# Tuning an antibody against a MaoC-like protein

The target is a MaoC-like domain-containing protein from Pseudomonadota: MQKTVKQTQALFDNYGVLNGDNDILHYDDAYAKQRGFRGTLGHGLMYTAYVCDLGAKKFGRDWHYKGRLTVKYVRGVCPGDDLVTTITSDNQVHCKSQFDTTLVGTVGLA

The starting antibody Fv, numbered sequentially along each chain: VH: QVQLVQSGAEVKKPGSSVKVSCKASGGTFSNFFIHWVRQAPGQGLEWIGRIFPFDGYINYNQKFKGRATITADKSTSTAYMELSSLRSEDTAVYYCARGSVRNRLALVYWGQGTLVTVSS VL: QIQLTQSPSSLSASVGDRVTITCSASSSDSRFYWYQQKPGKAPKAWIYYISNLMSGVPSRFSGSGSGTDYTLTISSLQPEDFATYYCQQYSSARYTFGGGTKVEIK

Every structure here is predicted, and every binding outcome is computed from those models rather than measured.

## Variant 1

Heavy-chain F54W and Y57D are predicted to impair binding relative to the starting design, which remains the reference. Tyr57 lies against target Tyr31 and Gln34, but the shorter Asp57 reaches only Tyr31. Either ring at 54 merely grazes Tyr31. The lost packing may outweigh a new salt bridge from heavy-chain Asp55 to target Arg35.

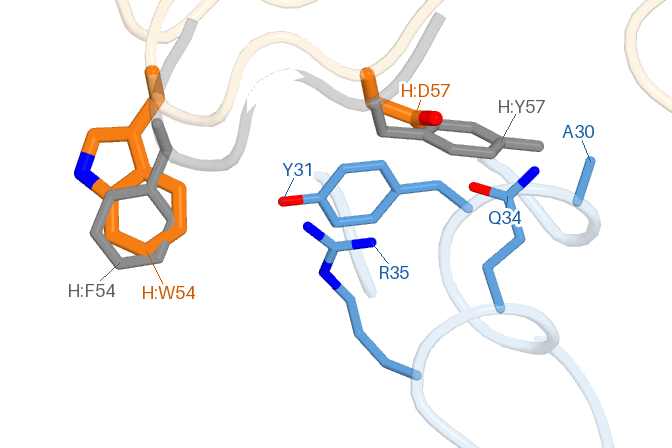
Heavy-chain Y57D and F54W, with old side chains gray, new ones orange, and target Tyr31, Gln34 and Arg35 blue. Dashes in these pictures mark polar contacts in a single prediction; the description keeps to bonds found in a majority of the models.

## Variant 2

Heavy-chain N103L with light-chain S30H is predicted to improve binding, and this variant becomes the reference. Ser30 only brushes target Asp13, whereas His30 hydrogen-bonds to it and rests on Gln9 and Ala10. A polar ring plausibly suits this partly charged helix. Leu103 skims target Val17, and neighboring heavy-chain Arg102 gains contacts with target Val17 and Leu18, so either mutation could contribute.

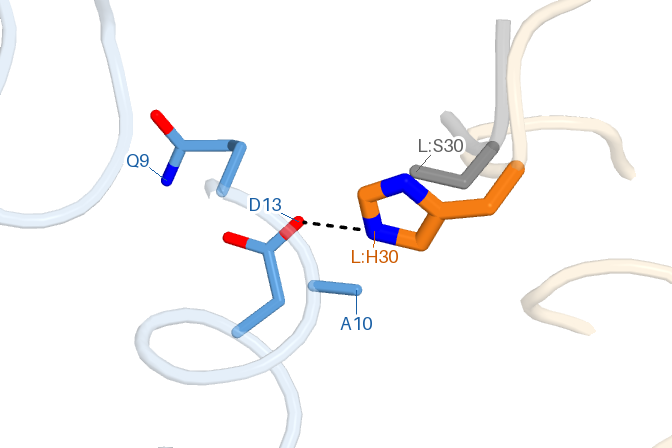
Light-chain S30H beside target Gln9, Ala10 and Asp13.

## Variant 3

Combining heavy-chain L105F and light-chain H30Y is predicted to be harmful. Phe105 keeps leucine's partners, target Tyr27 and Asp28. Tyr30 retains the bond to target Asp13 and adds hydrogen bonds to the backbone of Gln9 and Ala10. Light-chain Tyr49 loses its packing on target Val17, but otherwise the contacts do little to explain the decline.

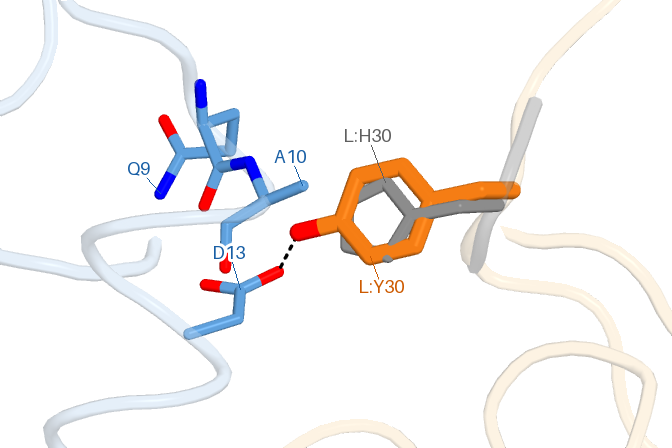
Light-chain H30Y near target Gln9, Ala10 and Asp13.

## Variant 4

Heavy-chain R50K and light-chain A93G are predicted to be advantageous together, and both join the reference. Lys50 preserves arginine's salt bridge to target Asp28, while position 93 stays in faint contact. Target Asp29 gains a salt bridge from light-chain Arg31 and a backbone hydrogen bond with light-chain Tyr90. Removing alanine's methyl group may let that loop settle differently.

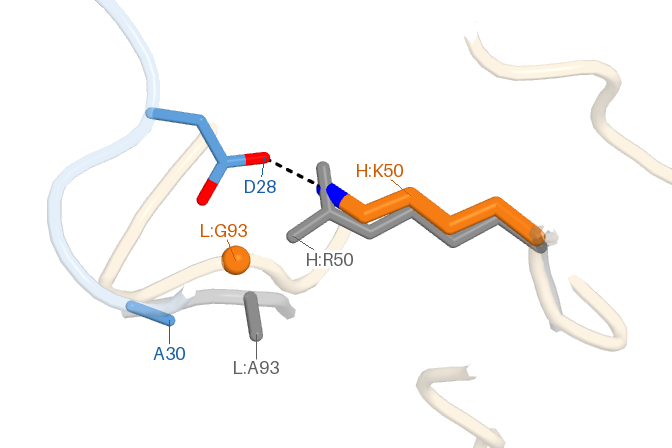
Heavy-chain R50K and light-chain A93G with target Asp28 and Ala30.

## Variant 5

Heavy-chain F33L and F52H are predicted to be tolerated, leaving the reference unchanged. Phe33 covers target Ile24, Asp28 and Tyr31, while Leu33 keeps only Ile24. His52 meets Ile24 and Tyr31 as phenylalanine does. Heavy-chain Tyr57 picks up target Asp28 and Ala30, perhaps compensating.

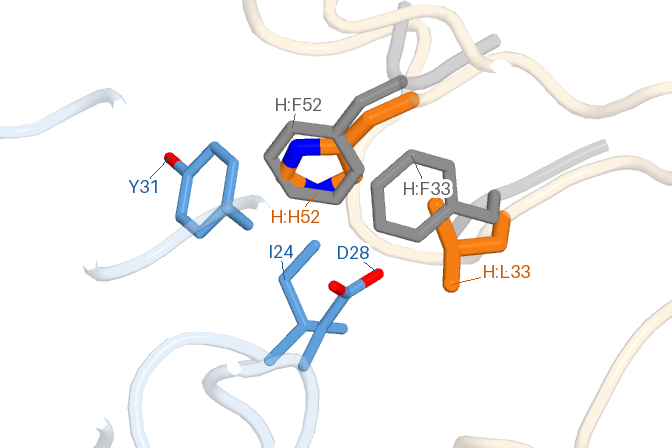
Heavy-chain F33L and F52H beside target Ile24, Asp28 and Tyr31.

## Variant 6

Pairing heavy-chain Y57R with N59W is predicted to be harmless, though neither is kept. Arg57 retains tyrosine's packing and hydrogen-bonds to target Gln34. Trp59 spreads over target Ala30, Tyr31 and Gln34, where asparagine hardly reaches. Repulsion between Arg57 and target Arg35 may cancel these gains.

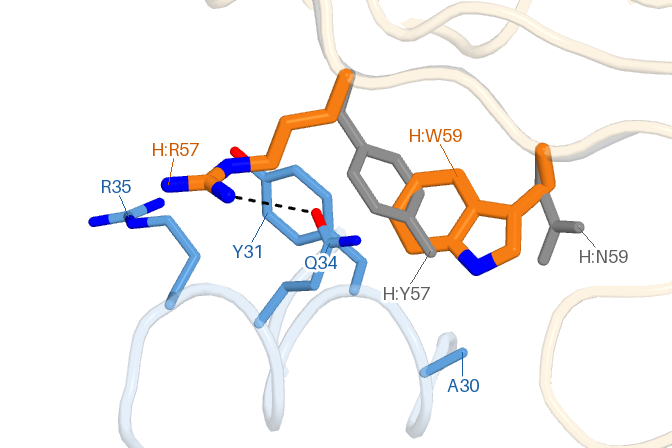
Heavy-chain Y57R and N59W with target Ala30, Tyr31, Gln34 and Arg35.

## Variant 7

Heavy-chain F33Y, F52Q and D55G, plus light-chain Y49M, are predicted to be severely damaging. In the reference, these heavy-chain residues all meet target Tyr31, and Tyr49 covers target Asp13 and Val17. The variant cannot be placed reliably, so its contacts are unknown. Disturbing so much of the packing around Tyr31 is a possible cause.

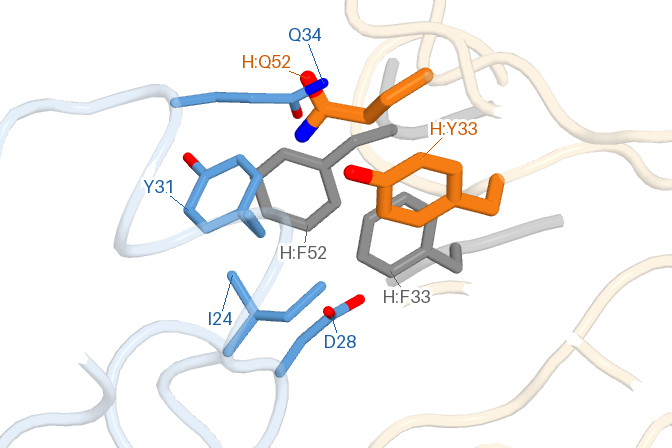
Heavy-chain F33Y and F52Q with target Ile24, Asp28 and Tyr31.

## Variant 8

Heavy-chain Y57L with light-chain H30V, Y48H and G93T is predicted to impair binding greatly. No dependable model of the complex emerges. Valine cannot reproduce His30's hydrogen bond to target Asp13, and the packing of Tyr48 on target Val17 and Tyr57 on target Tyr31 may also suffer. No single mutation can be blamed.

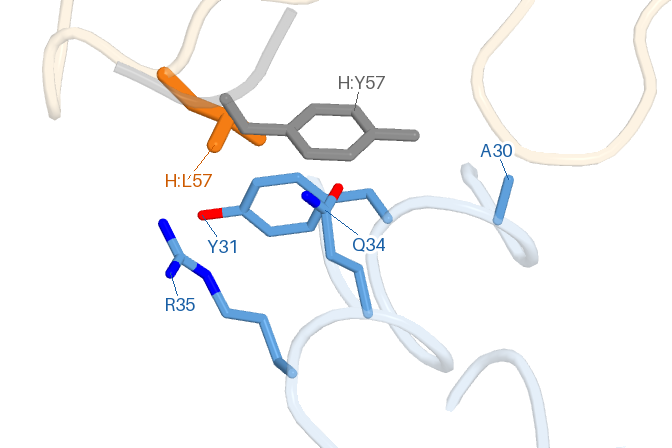
Heavy-chain Y57L with target Tyr31 and Gln34.

## Variant 9

Together, heavy-chain R102G and light-chain G93S are predicted to be harmful. Arg102 hydrogen-bonds to the backbone of target Val17 and Leu18 and lies against Val17 and Gly20; glycine leaves only glancing contact. Ser93 gains a hydrogen bond to target Asp28, but the Asp29 interactions acquired in variant 4 disappear. Either loss could matter.

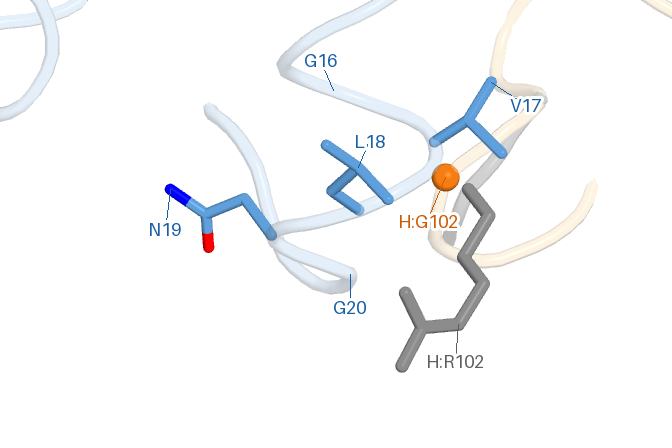
Heavy-chain R102G near target Val17, Leu18 and Gly20.

## Variant 10

Heavy-chain G56D and Y57F are predicted to be tolerated, and the reference stands. Position 56 makes no lasting contact either way. Phe57 keeps tyrosine's packing on target Tyr31 and Gln34 and adds Ala30, suggesting that the hydroxyl is dispensable.

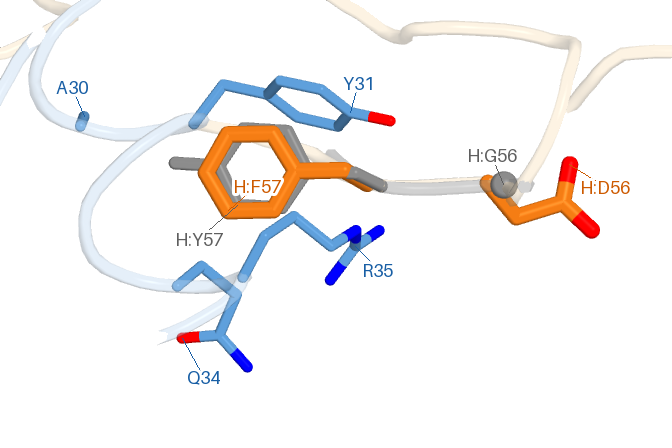
Heavy-chain Y57F and G56D with target Ala30, Tyr31 and Gln34.

## Variant 11

Heavy-chain L105K with light-chain Y48I is predicted to be highly damaging. Lys105 keeps leucine's packing on target Tyr27 and Asp28 and adds a salt bridge to Asp28. Ile48 loses tyrosine's hold on target Val17. The salt bridge may not repay that loss or the cost of stripping water from lysine's charge.

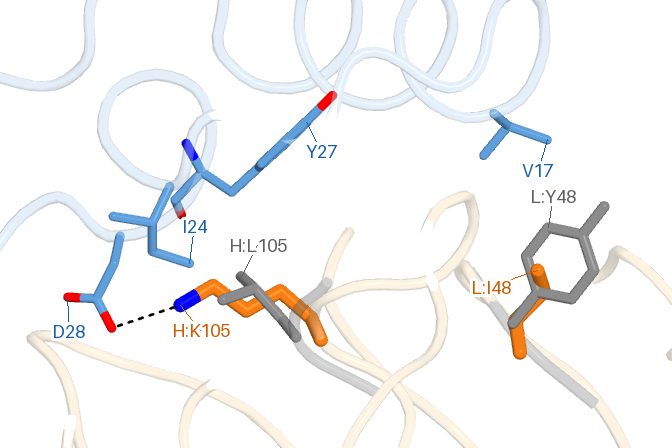
Heavy-chain L105K and light-chain Y48I with target Val17, Tyr27 and Asp28.

## Variant 12

Introducing heavy-chain F33W and D55E is predicted to impair binding. Both positions keep their partners, while Trp33 adds a hydrogen bond to target Asp28 and the longer Glu55 forms a salt bridge with target Arg35. These richer contacts do not explain the outcome.

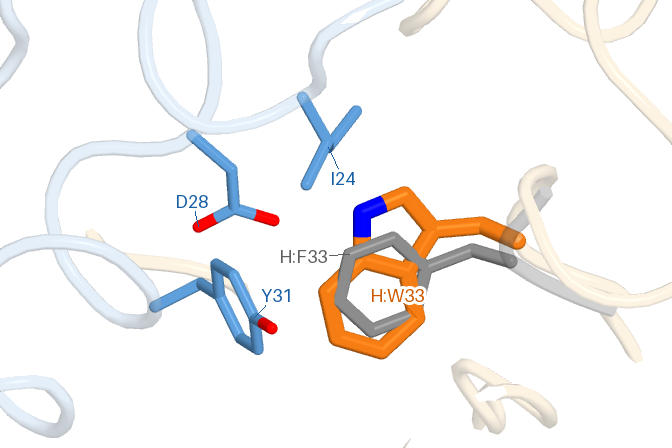
Heavy-chain F33W beside target Ile24, Asp28 and Tyr31.

## Variant 13

Heavy-chain F52L and R102H are predicted to be harmless but are not carried forward. Leu52 gives up target Ile24 and holds Tyr31. His102 loses the bond to target Leu18, yet still packs locally and bonds to the Val17 backbone. Unlike glycine, histidine may preserve enough of arginine's role.

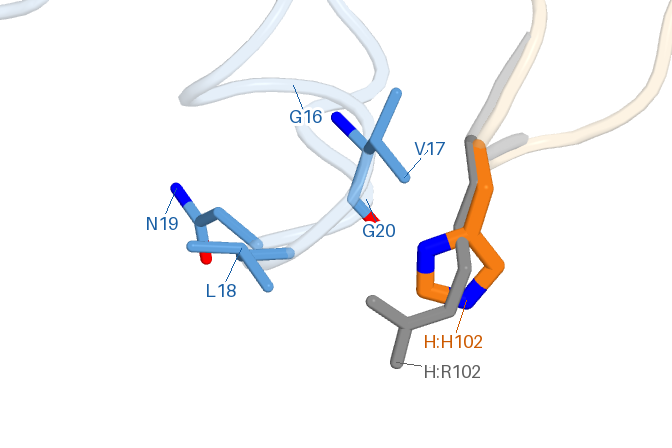
Heavy-chain R102H near target Val17, Leu18 and Gly20.

## Variant 14

The heavy-chain pair D55Y and L105I is predicted to be damaging. Tyr55 reaches target Ile24 but forfeits aspartate's hydrogen bond to target Tyr31. Heavy-chain Phe33 and Phe52 also lose Tyr31, possibly crowded by the new ring. Ile105, branched differently from leucine, keeps target Tyr27 but loses Asp28.

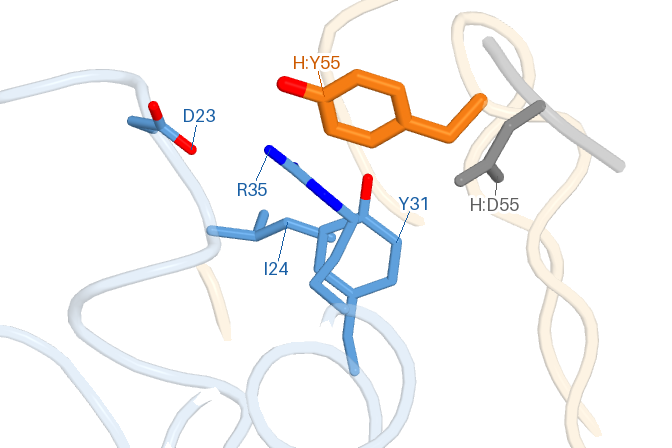
Heavy-chain D55Y with target Ile24, Tyr31 and Arg35.

## Variant 15

Heavy-chain F54R, Y57T and R104P with light-chain F32L are predicted to be helpful, and all enter the reference. Thr57 keeps target Tyr31 but drops Gln34. Pro104 rests on target Asn22 and Tyr27, without arginine's Ile24 contact or its bond to the Asn22 backbone. The other mutated positions have no stable contact before or after. Proline may stiffen its loop in a useful shape, but the contacts themselves do not account for the gain.

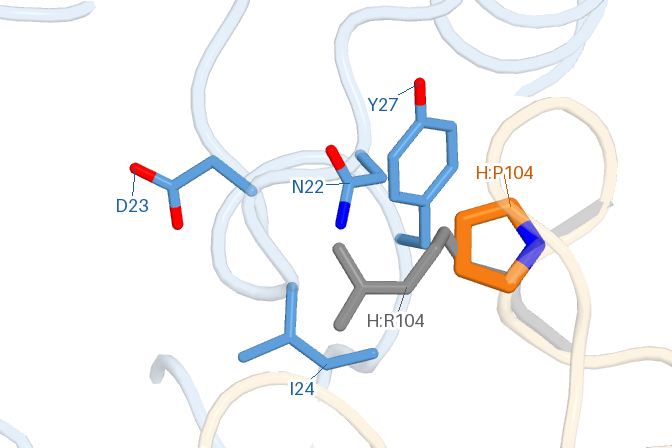
Heavy-chain R104P beside target Asn22, Ile24 and Tyr27.

## Variant 16

Heavy-chain T57Y and P104R with light-chain H30S and G93A, all returns to starting residues, are predicted to impair binding. Tyr57 regains target Gln34, and Arg104 again bonds to the target Asn22 backbone. However, Ser30 loses histidine's grip on target Gln9, Ala10 and Asp13, and light-chain Tyr90 loses its bond to the target Asp29 backbone. These losses may dominate.

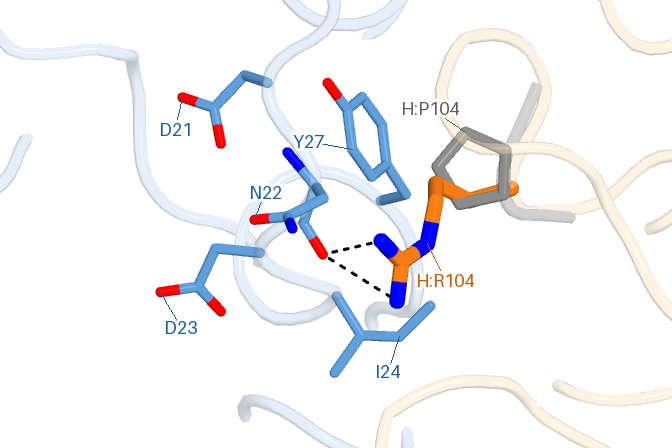
Heavy-chain P104R near target Asn22, Ile24 and Tyr27.

## Variant 17

Heavy-chain F32V, I58E and R102N, combined with light-chain Y49W, are predicted to be very harmful. Val32 loses phenylalanine's contact with target Asn22, Asn102 lacks arginine's backbone bonds, and Glu58 only skims target Gln34. Trp49 adds target Asn14, but neighboring light-chain Tyr48 leaves target Val17. A looser fit along target residues 17 to 22 seems a likely cause.

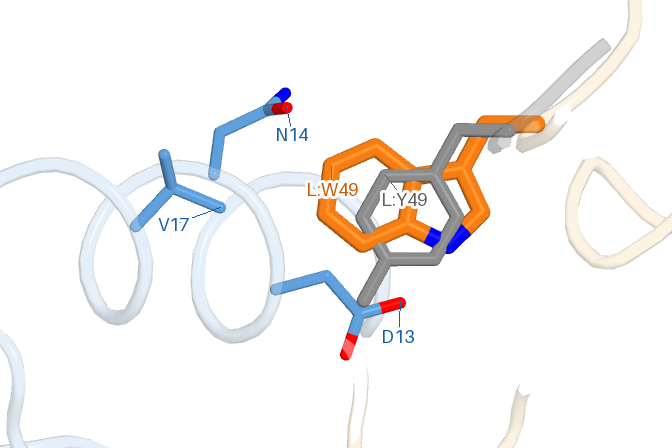
Light-chain Y49W with target Asp13, Asn14 and Val17.

## The final design

Variant 15 is the best overall and is predicted to bind far better than the start. It carries heavy-chain R50K, F54R, Y57T, N103L and R104P, and light-chain S30H, F32L and A93G.

Its sequence: VH: QVQLVQSGAEVKKPGSSVKVSCKASGGTFSNFFIHWVRQAPGQGLEWIGKIFPRDGTINYNQKFKGRATITADKSTSTAYMELSSLRSEDTAVYYCARGSVRLPLALVYWGQGTLVTVSS VL: QIQLTQSPSSLSASVGDRVTITCSASSSDHRLYWYQQKPGKAPKAWIYYISNLMSGVPSRFSGSGSGTDYTLTISSLQPEDFATYYCQQYSSGRYTFGGGTKVEIK

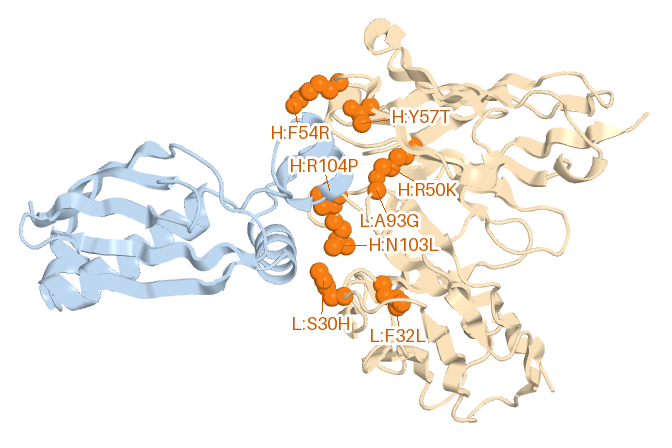
The final complex, with the target pale blue, the antibody pale orange, and side chains that differ from the start as orange spheres.

## What this target wants

Because the mutations come in groups, preferences at single positions are inferences. Around target Ile24 and Tyr31, the predictions favor moderately sized packing residues at heavy-chain 33 and 52, with heavy-chain Asp55 bonding to Tyr31 and Arg35. Heavy-chain 57 is more permissive. The target's acidic Asp28 and Asp29 suit a positive charge at heavy-chain 50 and hydrogen bonds from light-chain Tyr90, with heavy-chain Leu105 and Pro104 against nearby Tyr27.

Along the target's other helix, the models favor light-chain His30 at Asp13, light-chain Tyr48 and Tyr49 over Val17, and arginine or histidine at heavy-chain 102 to reach the backbone. Heavy-chain Phe32 and Val101 cover the adjoining loop at Asn22.

The predictions argue against uncovering target Val17, enlarging heavy-chain 33 or 55, shrinking heavy-chain 102 to glycine or asparagine, and replacing heavy-chain Leu105. They tend to reward preserving this fit more than adding hydrogen bonds or salt bridges.